Designing a minibinder against a bacterial response regulator

The target is a response regulator from a bacterial two-component system, or possibly one domain of it. The site is a mostly helical surface where a nonpolar patch is bordered by charged side chains.

Target sequence: MSSSEDSLRALVVDDSGATRLRIKSILEKCGFGIIWDSMTGIESVAKCKALNPQLIVINVPDMMGIEVIKRMLSRDNTVKMLIIGRPGQESYIGEAILIGAIDYFLEPFKDEDVAEMVWRIFQ

Starting minibinder, 91 residues: SVLTKKEREDQERVAKRLREKAADFKGEGDEDTAKLLLDLADLLDKRIKYAKTEEELNAYAIQMFFKIDPHHAKGLTQAEGILNELFYVLA

Predicted starting complex, target first:
């Protein structure tokens, strides 16, 4: 749970509205005070710059997704990036980790497993 | 300057294109989408002219994101192309 004077800020990037809402709910329970969501692509880069989050939870569905996370990490290499993975995206997940994403989780997932990962990142 | 010459020129170009697209939507009878695009163009012009810090640049971008509300503009799907151009210059 965040205890700083500044609220912890997160950005959730996925093309599924249901997944965005689910991850936002998990992060609210983890104590994030400001949580934005975005579709994948350039929208997420623009929102990342404007929000300046501590945590990004992001799906990488293709090679454009790799370029997106490169841009996000090159702007601020201190941001914590957690990858939402789906079957068939294994090579993109692996590349994202090599670029600097801190961890990943796979759909289907349990909310408590994601919450535990987030807690460990912000210890 | 907070914006480079190229960044300013790109944003001016996008503001012009937002107004051109707004005119298209107005001509088709979609006043809500036209108004949205005009509001975004006005905010972008203000950003170019008045933002002196990175914080102020971001404040204008935040205002634009709040105006882009899918519940209130039926034409947002047809405006996706110009909105992506806007996102590109805000990124």
């Amino acid at each position: 749970m965040s205890s700083s004077e500044d609220s912890l800020r997160a950005l959730v990037v996925d093309d599924s509205g249901a997944t965005r809402l689910r991850i936002k709910s998990i992060l609210e329970k983890c104590g994030f005070g400001i949580i934005w969501d975005s579709m994948t692509g350039i929208e997420s880069v623009a929102k990342c710059k404007a929000l300046n989050p501590q945590l990004i939870v992001i799906n990488v569905p293709d090679m454009m997704g790799i370029e997106v996370i490169k841009r996000m990490l090159s702007r601020d290499n201190t941001v914590k990036m957690l990858i939402i993975g789906r079957p068939g995206q294994e090579s993109y997940i692996g590349e994202a980790i090599l670029i600097g994403a801190i961890d990943y989780f796979l759909e289907p997932f349990k909310d408590e497993d994601v919450a535990e990962m987030v807690w460990r990142i912000f210890q | 300057s907070v914006l480079t010459k190229k960044e300013r020129e790109d944003q001016e170009r996008v503001a012009k294109r937002l107004r051109e697209k707004a005119a298209d939507f107005k001509g088709e009878g979609d006043e809500d989408t036209a108004k949205l695009l005009l509001d975004l163009a006005d905010l972008l012009d203000k950003r170019i002219k008045y933002a002196k810090t990175e914080e102020e640049l971001n404040a204008y971008a935040i205002q634009m994101f709040f105006k882009i509300d899918p519940h209130h503009a039926k034409g947002l799907t047809q405006a996706e192309g110009i909105l992506n151009e806007l996102f590109y210059v805000l990124a």

At the start, binder helix 3 lays Ile62 against target Trp36, a strand residue, and Phe65 across target Trp36, Ala46, Lys47 and Ala50. Binder Glu54 forms a salt bridge with target Lys49. In binder helix 4, Phe87 covers target Ile42, Glu43 and Ala46, and Tyr88 also meets target Ile42. The binder's terminal Ala91 sits against target Ile42, Val45 and Ala46, its backbone hydrogen-bonded to target Lys49.

All structures and binding outcomes here are computational estimates, not measurements. Each variant edits the best design so far and is compared with it.

Variant 1. Alanine in place of Gly29, with glutamate in place of Lys46, is predicted to improve binding. These binder positions, in a loop and helix 2 respectively, make no lasting target contact before or after, so contacts do not explain the gain. Both edits are carried forward.

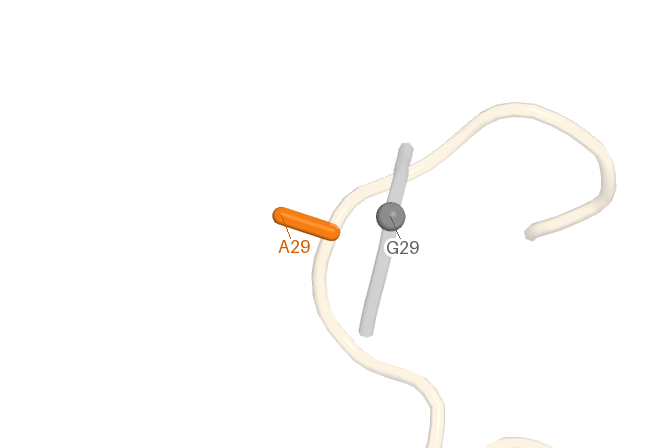
Alanine in place of Gly29, with the old side chain gray and the new orange; target residues, blue in other close-ups, are too distant to appear. Throughout, dashed lines are the polar contacts of just the one model drawn; only those that persist from model to model count as bonds in the text.

Variant 2. Methionine in place of Phe87 is strongly disfavored by the calculation. The ring rests on target Ile42 and Glu43, whereas the variant cannot be placed reliably. A flexible chain may be a poor substitute for that broad, rigid face, and Phe87 stays.

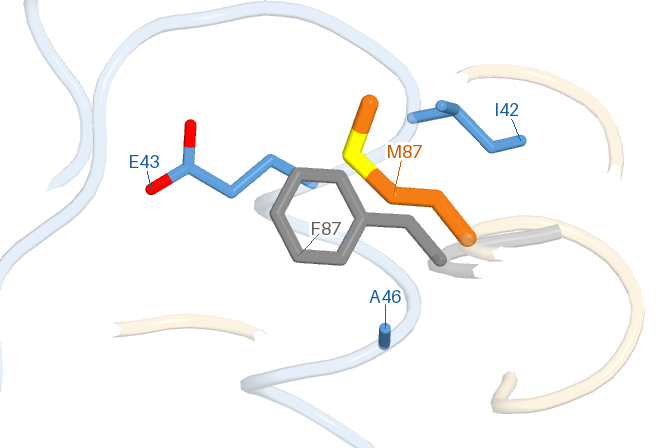
Methionine in place of Phe87, beside target Ile42, Glu43 and Ala46.

Variant 3. Tyrosine in place of Lys67 is predicted to destabilize the complex greatly. This helix 3 lysine has no persistent target partner, and the variant yields no dependable model of the complex. Contacts offer no explanation, and the edit is dropped.

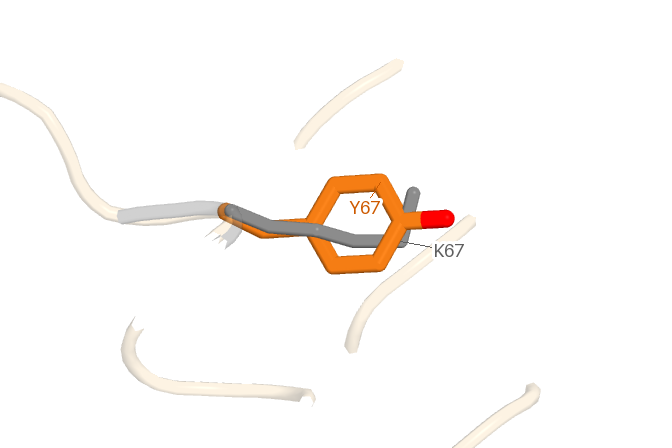
Tyrosine in place of Lys67, overlaid on the earlier pose, with no target residue near enough to draw.

Variant 4. Glutamate in place of Asp69 leaves predicted binding about the same. The helix 3 aspartate forms a salt bridge with target Lys47 but lies near the similarly charged target Glu43. The longer glutamate leaves both and approaches target Asp37. The changes in attraction and repulsion may roughly cancel; Asp69 is retained.

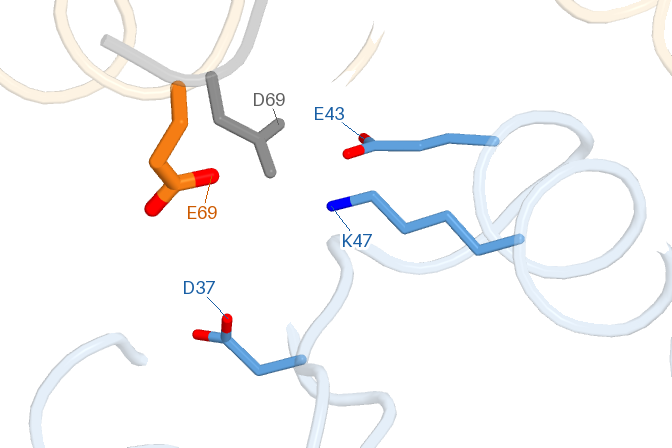
Glutamate in place of Asp69, with target Asp37, Glu43 and Lys47.

Variant 5. Histidine in place of Asn84, with valine in place of Tyr88, is predicted to weaken binding sharply. Beforehand, Asn84 grazes target Ile42 and Tyr88 leans on it; afterward, the binder's placement is uncertain. Either helix 4 edit could disturb this packing, and neither is kept.

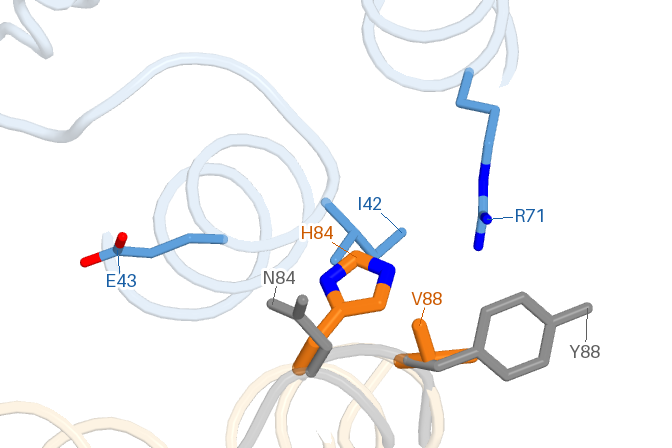
Valine in place of Tyr88 and histidine in place of Asn84, overlaid on the earlier pose near target Ile42, Glu43 and Arg71.

Variant 6. With threonine in place of Asn58 and arginine in place of Phe65, the design is heavily disfavored by the calculation. Asn58, in helix 3, brushes target Lys49 and Ala50, while Phe65 covers target Ala46 and Lys47. No reliable arrangement emerges for the variant, which is discarded. Burying arginine's charge beside a lysine is plausibly costly, although threonine may contribute.

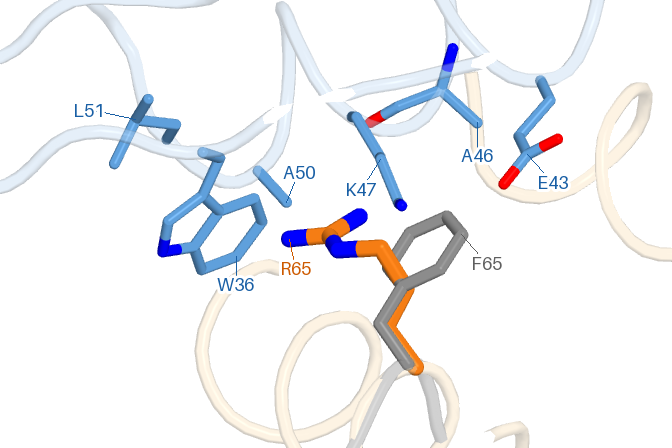
Arginine in place of Phe65, overlaid on the earlier pose near target Trp36, Ala46, Lys47 and Ala50.

Variant 7. Tryptophan in place of Phe65, with glycine in place of Ala91, is predicted to impair binding severely. The new contacts are uncertain. The larger ring might crowd target Ala46 and Lys47, while glycine removes the methyl group available to target Ile42, Val45 and Ala46. Both edits are set aside.

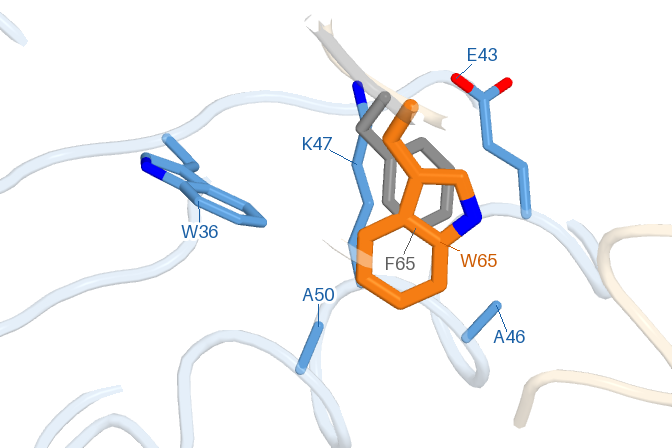
Tryptophan in place of Phe65, overlaid on the earlier pose near target Trp36, Ala46 and Lys47.

Variant 8. Tryptophan in place of Ile62 and asparagine in place of His72 are together predicted to destabilize the complex greatly. Ile62 fits against target Trp36, and His72, further along helix 3, skims target Glu43. Excess bulk at 62 is one possible cause, but the variant gives no trustworthy geometry and is dropped.

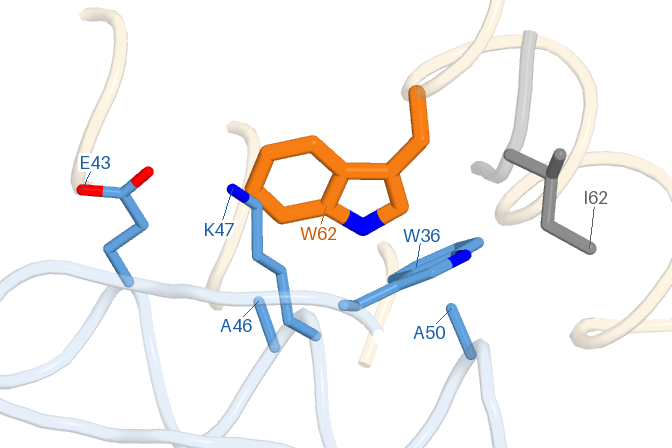
Tryptophan in place of Ile62, overlaid on the earlier pose near target Trp36 and Ala50.

Variant 9. Aspartate in place of Asn58, with phenylalanine in place of Ala91, is strongly disfavored by the calculation. Asn58 lightly meets target Lys49 and Ala50; Ala91 nestles against target Ile42, Val45 and Ala46, where a ring may not fit. The variant's placement is unresolved, neither edit can be singled out, and both are discarded.

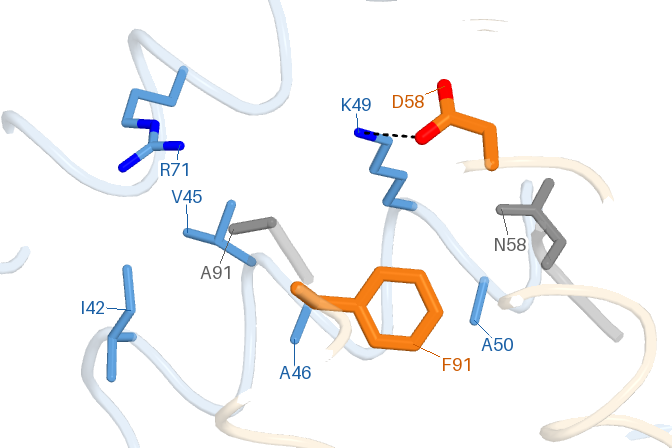
Phenylalanine in place of Ala91 and aspartate in place of Asn58, with target Ile42, Val45, Ala46, Lys49 and Ala50.

Variant 10. Aspartate in place of Glu56 is predicted to strengthen binding. The edit shortens a helix 3 side chain while preserving its charge. Neither residue consistently reaches the target, so contacts leave the benefit unexplained. Asp56 joins the best design so far.

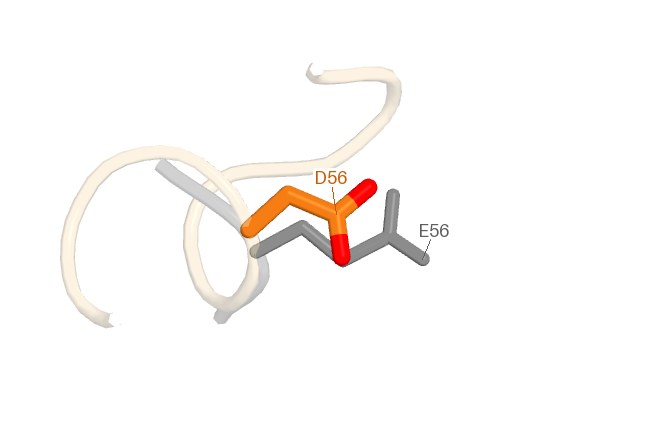
Aspartate in place of Glu56, with no target residue close enough to show.

Variant 11. Alanine in place of Pro70, with valine in place of Tyr88, is predicted to stabilize the complex. Position 70 has no regular target contact either way, and valine keeps tyrosine's contact with target Ile42. Elsewhere, binder Asn58 gains a hydrogen bond to the backbone of target Lys49, binder Ile62 reaches target Ala50, and binder Phe65 regains target Trp36. Removing a proline may let helix 3 settle more closely, though that edit is not isolated. Valine is evidently tolerated here, suggesting that variant 5 suffers from its histidine or its different background. Both edits are carried forward.

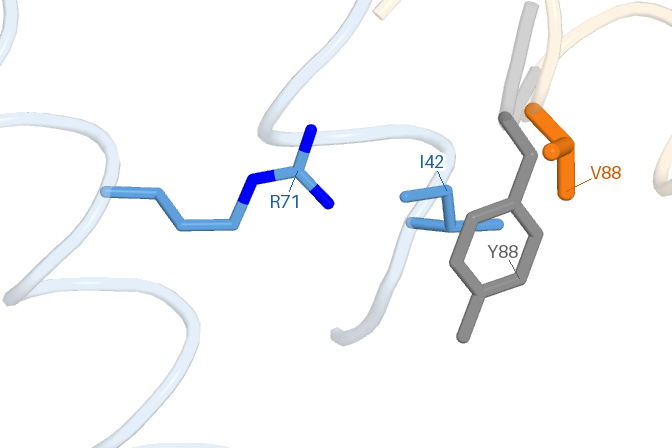
Valine in place of Tyr88, with target Ile42 and Arg71.

Variant 12. Tyrosine in place of Glu54, with leucine in place of Ala61, is predicted to weaken binding greatly. Leucine presses against target Lys49 and Ala50, where alanine only grazed the latter, but tyrosine forfeits the salt bridge to that lysine. Binder Asn58 shifts its hydrogen bond to the backbone of target Ala50. The added packing apparently cannot offset the altered polar contacts, and the pair is rejected.

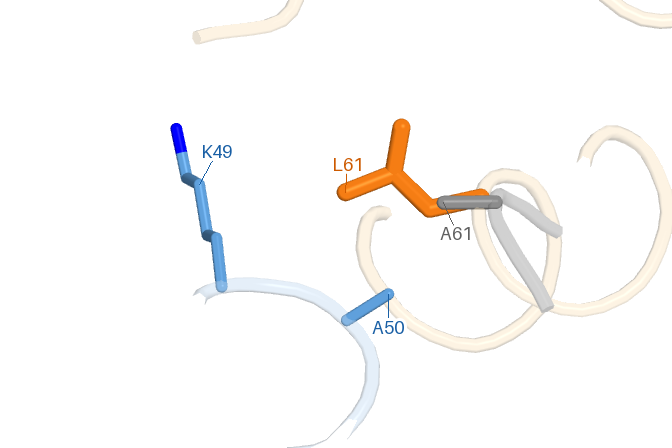
Leucine in place of Ala61, with target Lys49 and Ala50.

Variant 13. Glutamine in place of Phe65 and valine in place of Ala91 are heavily disfavored by the calculation. The binder adopts a different pose. Glutamine leaves the ring's patch to touch target Met64 and hydrogen-bond to the backbone of target Ile42. Position 91 moves from target Ile42, Val45 and Ala46 to target Glu67, Val68 and Arg71. The original fit probably depends on one or both replaced residues, which are retained.

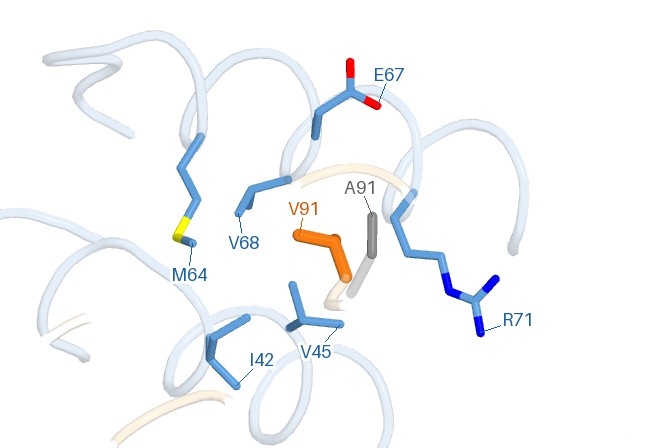
Valine in place of Ala91, with the old binder overlaid on the new pose near target Glu67, Val68 and Arg71.

Variant 14. Leucine in place of Ile62, with isoleucine in place of Phe65, is predicted to impair binding severely. Leucine preserves the contacts with target Trp36 and Ala50. Isoleucine at 65 still meets target Trp36 and Lys47 but loses target Ala46 and Ala50, and binder Asn58 loses its hydrogen bond. Nonpolar character seems insufficient without a matching shape. Neither edit is kept.

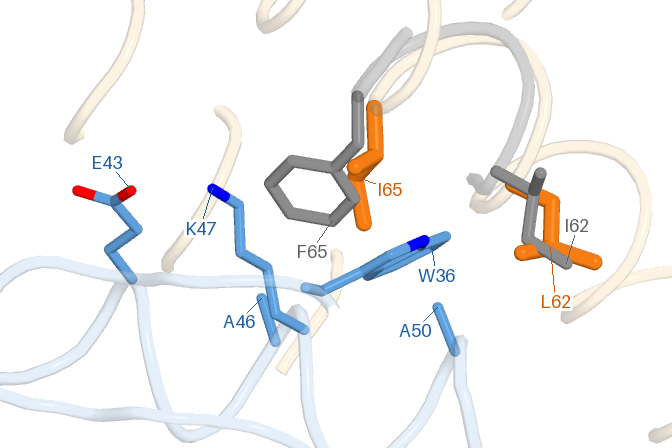
Isoleucine in place of Phe65 and leucine in place of Ile62, with target Trp36, Ala46, Lys47 and Ala50.

Variant 15. Glutamate in place of Asn58, with asparagine in place of Asp69, is predicted to destabilize the complex greatly. Glutamate lies against target Lys49 but loses target Ala50 and cannot donate the hydrogen bond to the lysine's backbone. At 69, a hydrogen bond replaces the salt bridge with target Lys47. These losses seem to outweigh reduced like-charge repulsion and a regained backbone hydrogen bond from binder Ala91 to target Lys49. The pair is dropped.

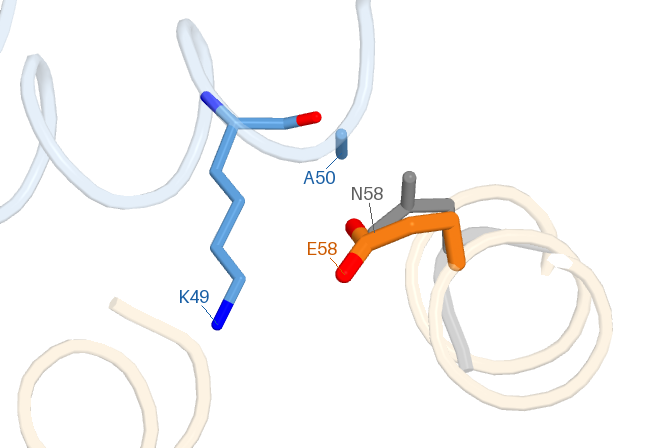
Glutamate in place of Asn58, with target Lys49 and Ala50.

Variant 16. With phenylalanine in place of Asn58 and glutamate in place of Asp69, binding is predicted to weaken sharply. The original residues engage target Lys49, Ala50 and Lys47; the variant has no dependable placement and is discarded. Since glutamate alone is neutral in variant 4, albeit in an earlier background, suspicion falls on phenylalanine, whose ring cannot supply asparagine's hydrogen bond.

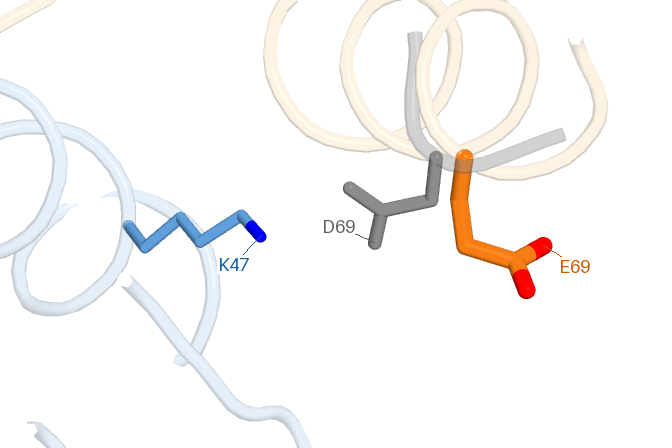
Glutamate in place of Asp69, overlaid on the earlier pose near target Lys47.

Variant 17. Tryptophan in place of Ala61, with tyrosine in place of Asn84, is strongly disfavored by the calculation. The original residues just reach target Ala50 and Ile42, respectively. There may be too little room for large rings, although the new geometry is too uncertain to tell. Neither edit is adopted.

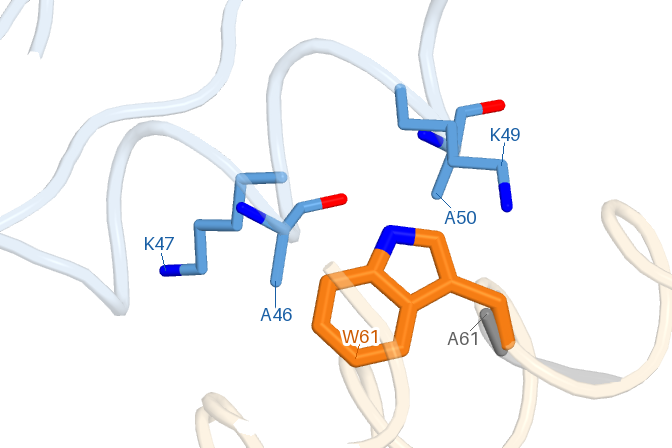
Tryptophan in place of Ala61, overlaid on the earlier pose near target Ala46, Lys47, Lys49 and Ala50.

The best design overall is variant 11, which carries Ala29, Glu46, Asp56, Ala70 and Val88. Its interface is modelled confidently, and it is predicted to bind far better than the start.

Final sequence: SVLTKKEREDQERVAKRLREKAADFKGEADEDTAKLLLDLADLLDERIKYAKTEEDLNAYAIQMFFKIDAHHAKGLTQAEGILNELFVVLA

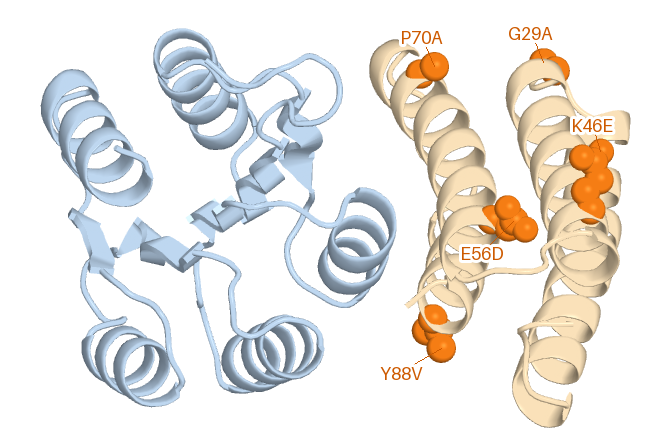
The final complex, with the target pale blue, the binder pale orange and side chains that differ from the start as orange spheres.

Against this target, the predictions favor a closely fitted nonpolar center. Binder Ile62 and Phe65 cover target Trp36 and Ala50, with the flat ring extending over target Ala46 and Lys47. Around target Ile42, they favor a binder with phenylalanine at 87, a nonpolar contact at 88, where valine suffices, and a small alanine at 91. At the rim, they favor acidic binder residues at 54 and 69 facing target Lys49 and Lys47, and asparagine at 58 donating a hydrogen bond to the target backbone.

The calculations argue against methionine at binder position 87 and, on the less certain evidence of paired edits, against replacing Phe65, giving up the rim's polar bonds, or adding bulk at 61, 62, 84 or 91. Most retained edits lie away from direct contact, so the predictions favor preserving the central side chains while refining the scaffold that presents them.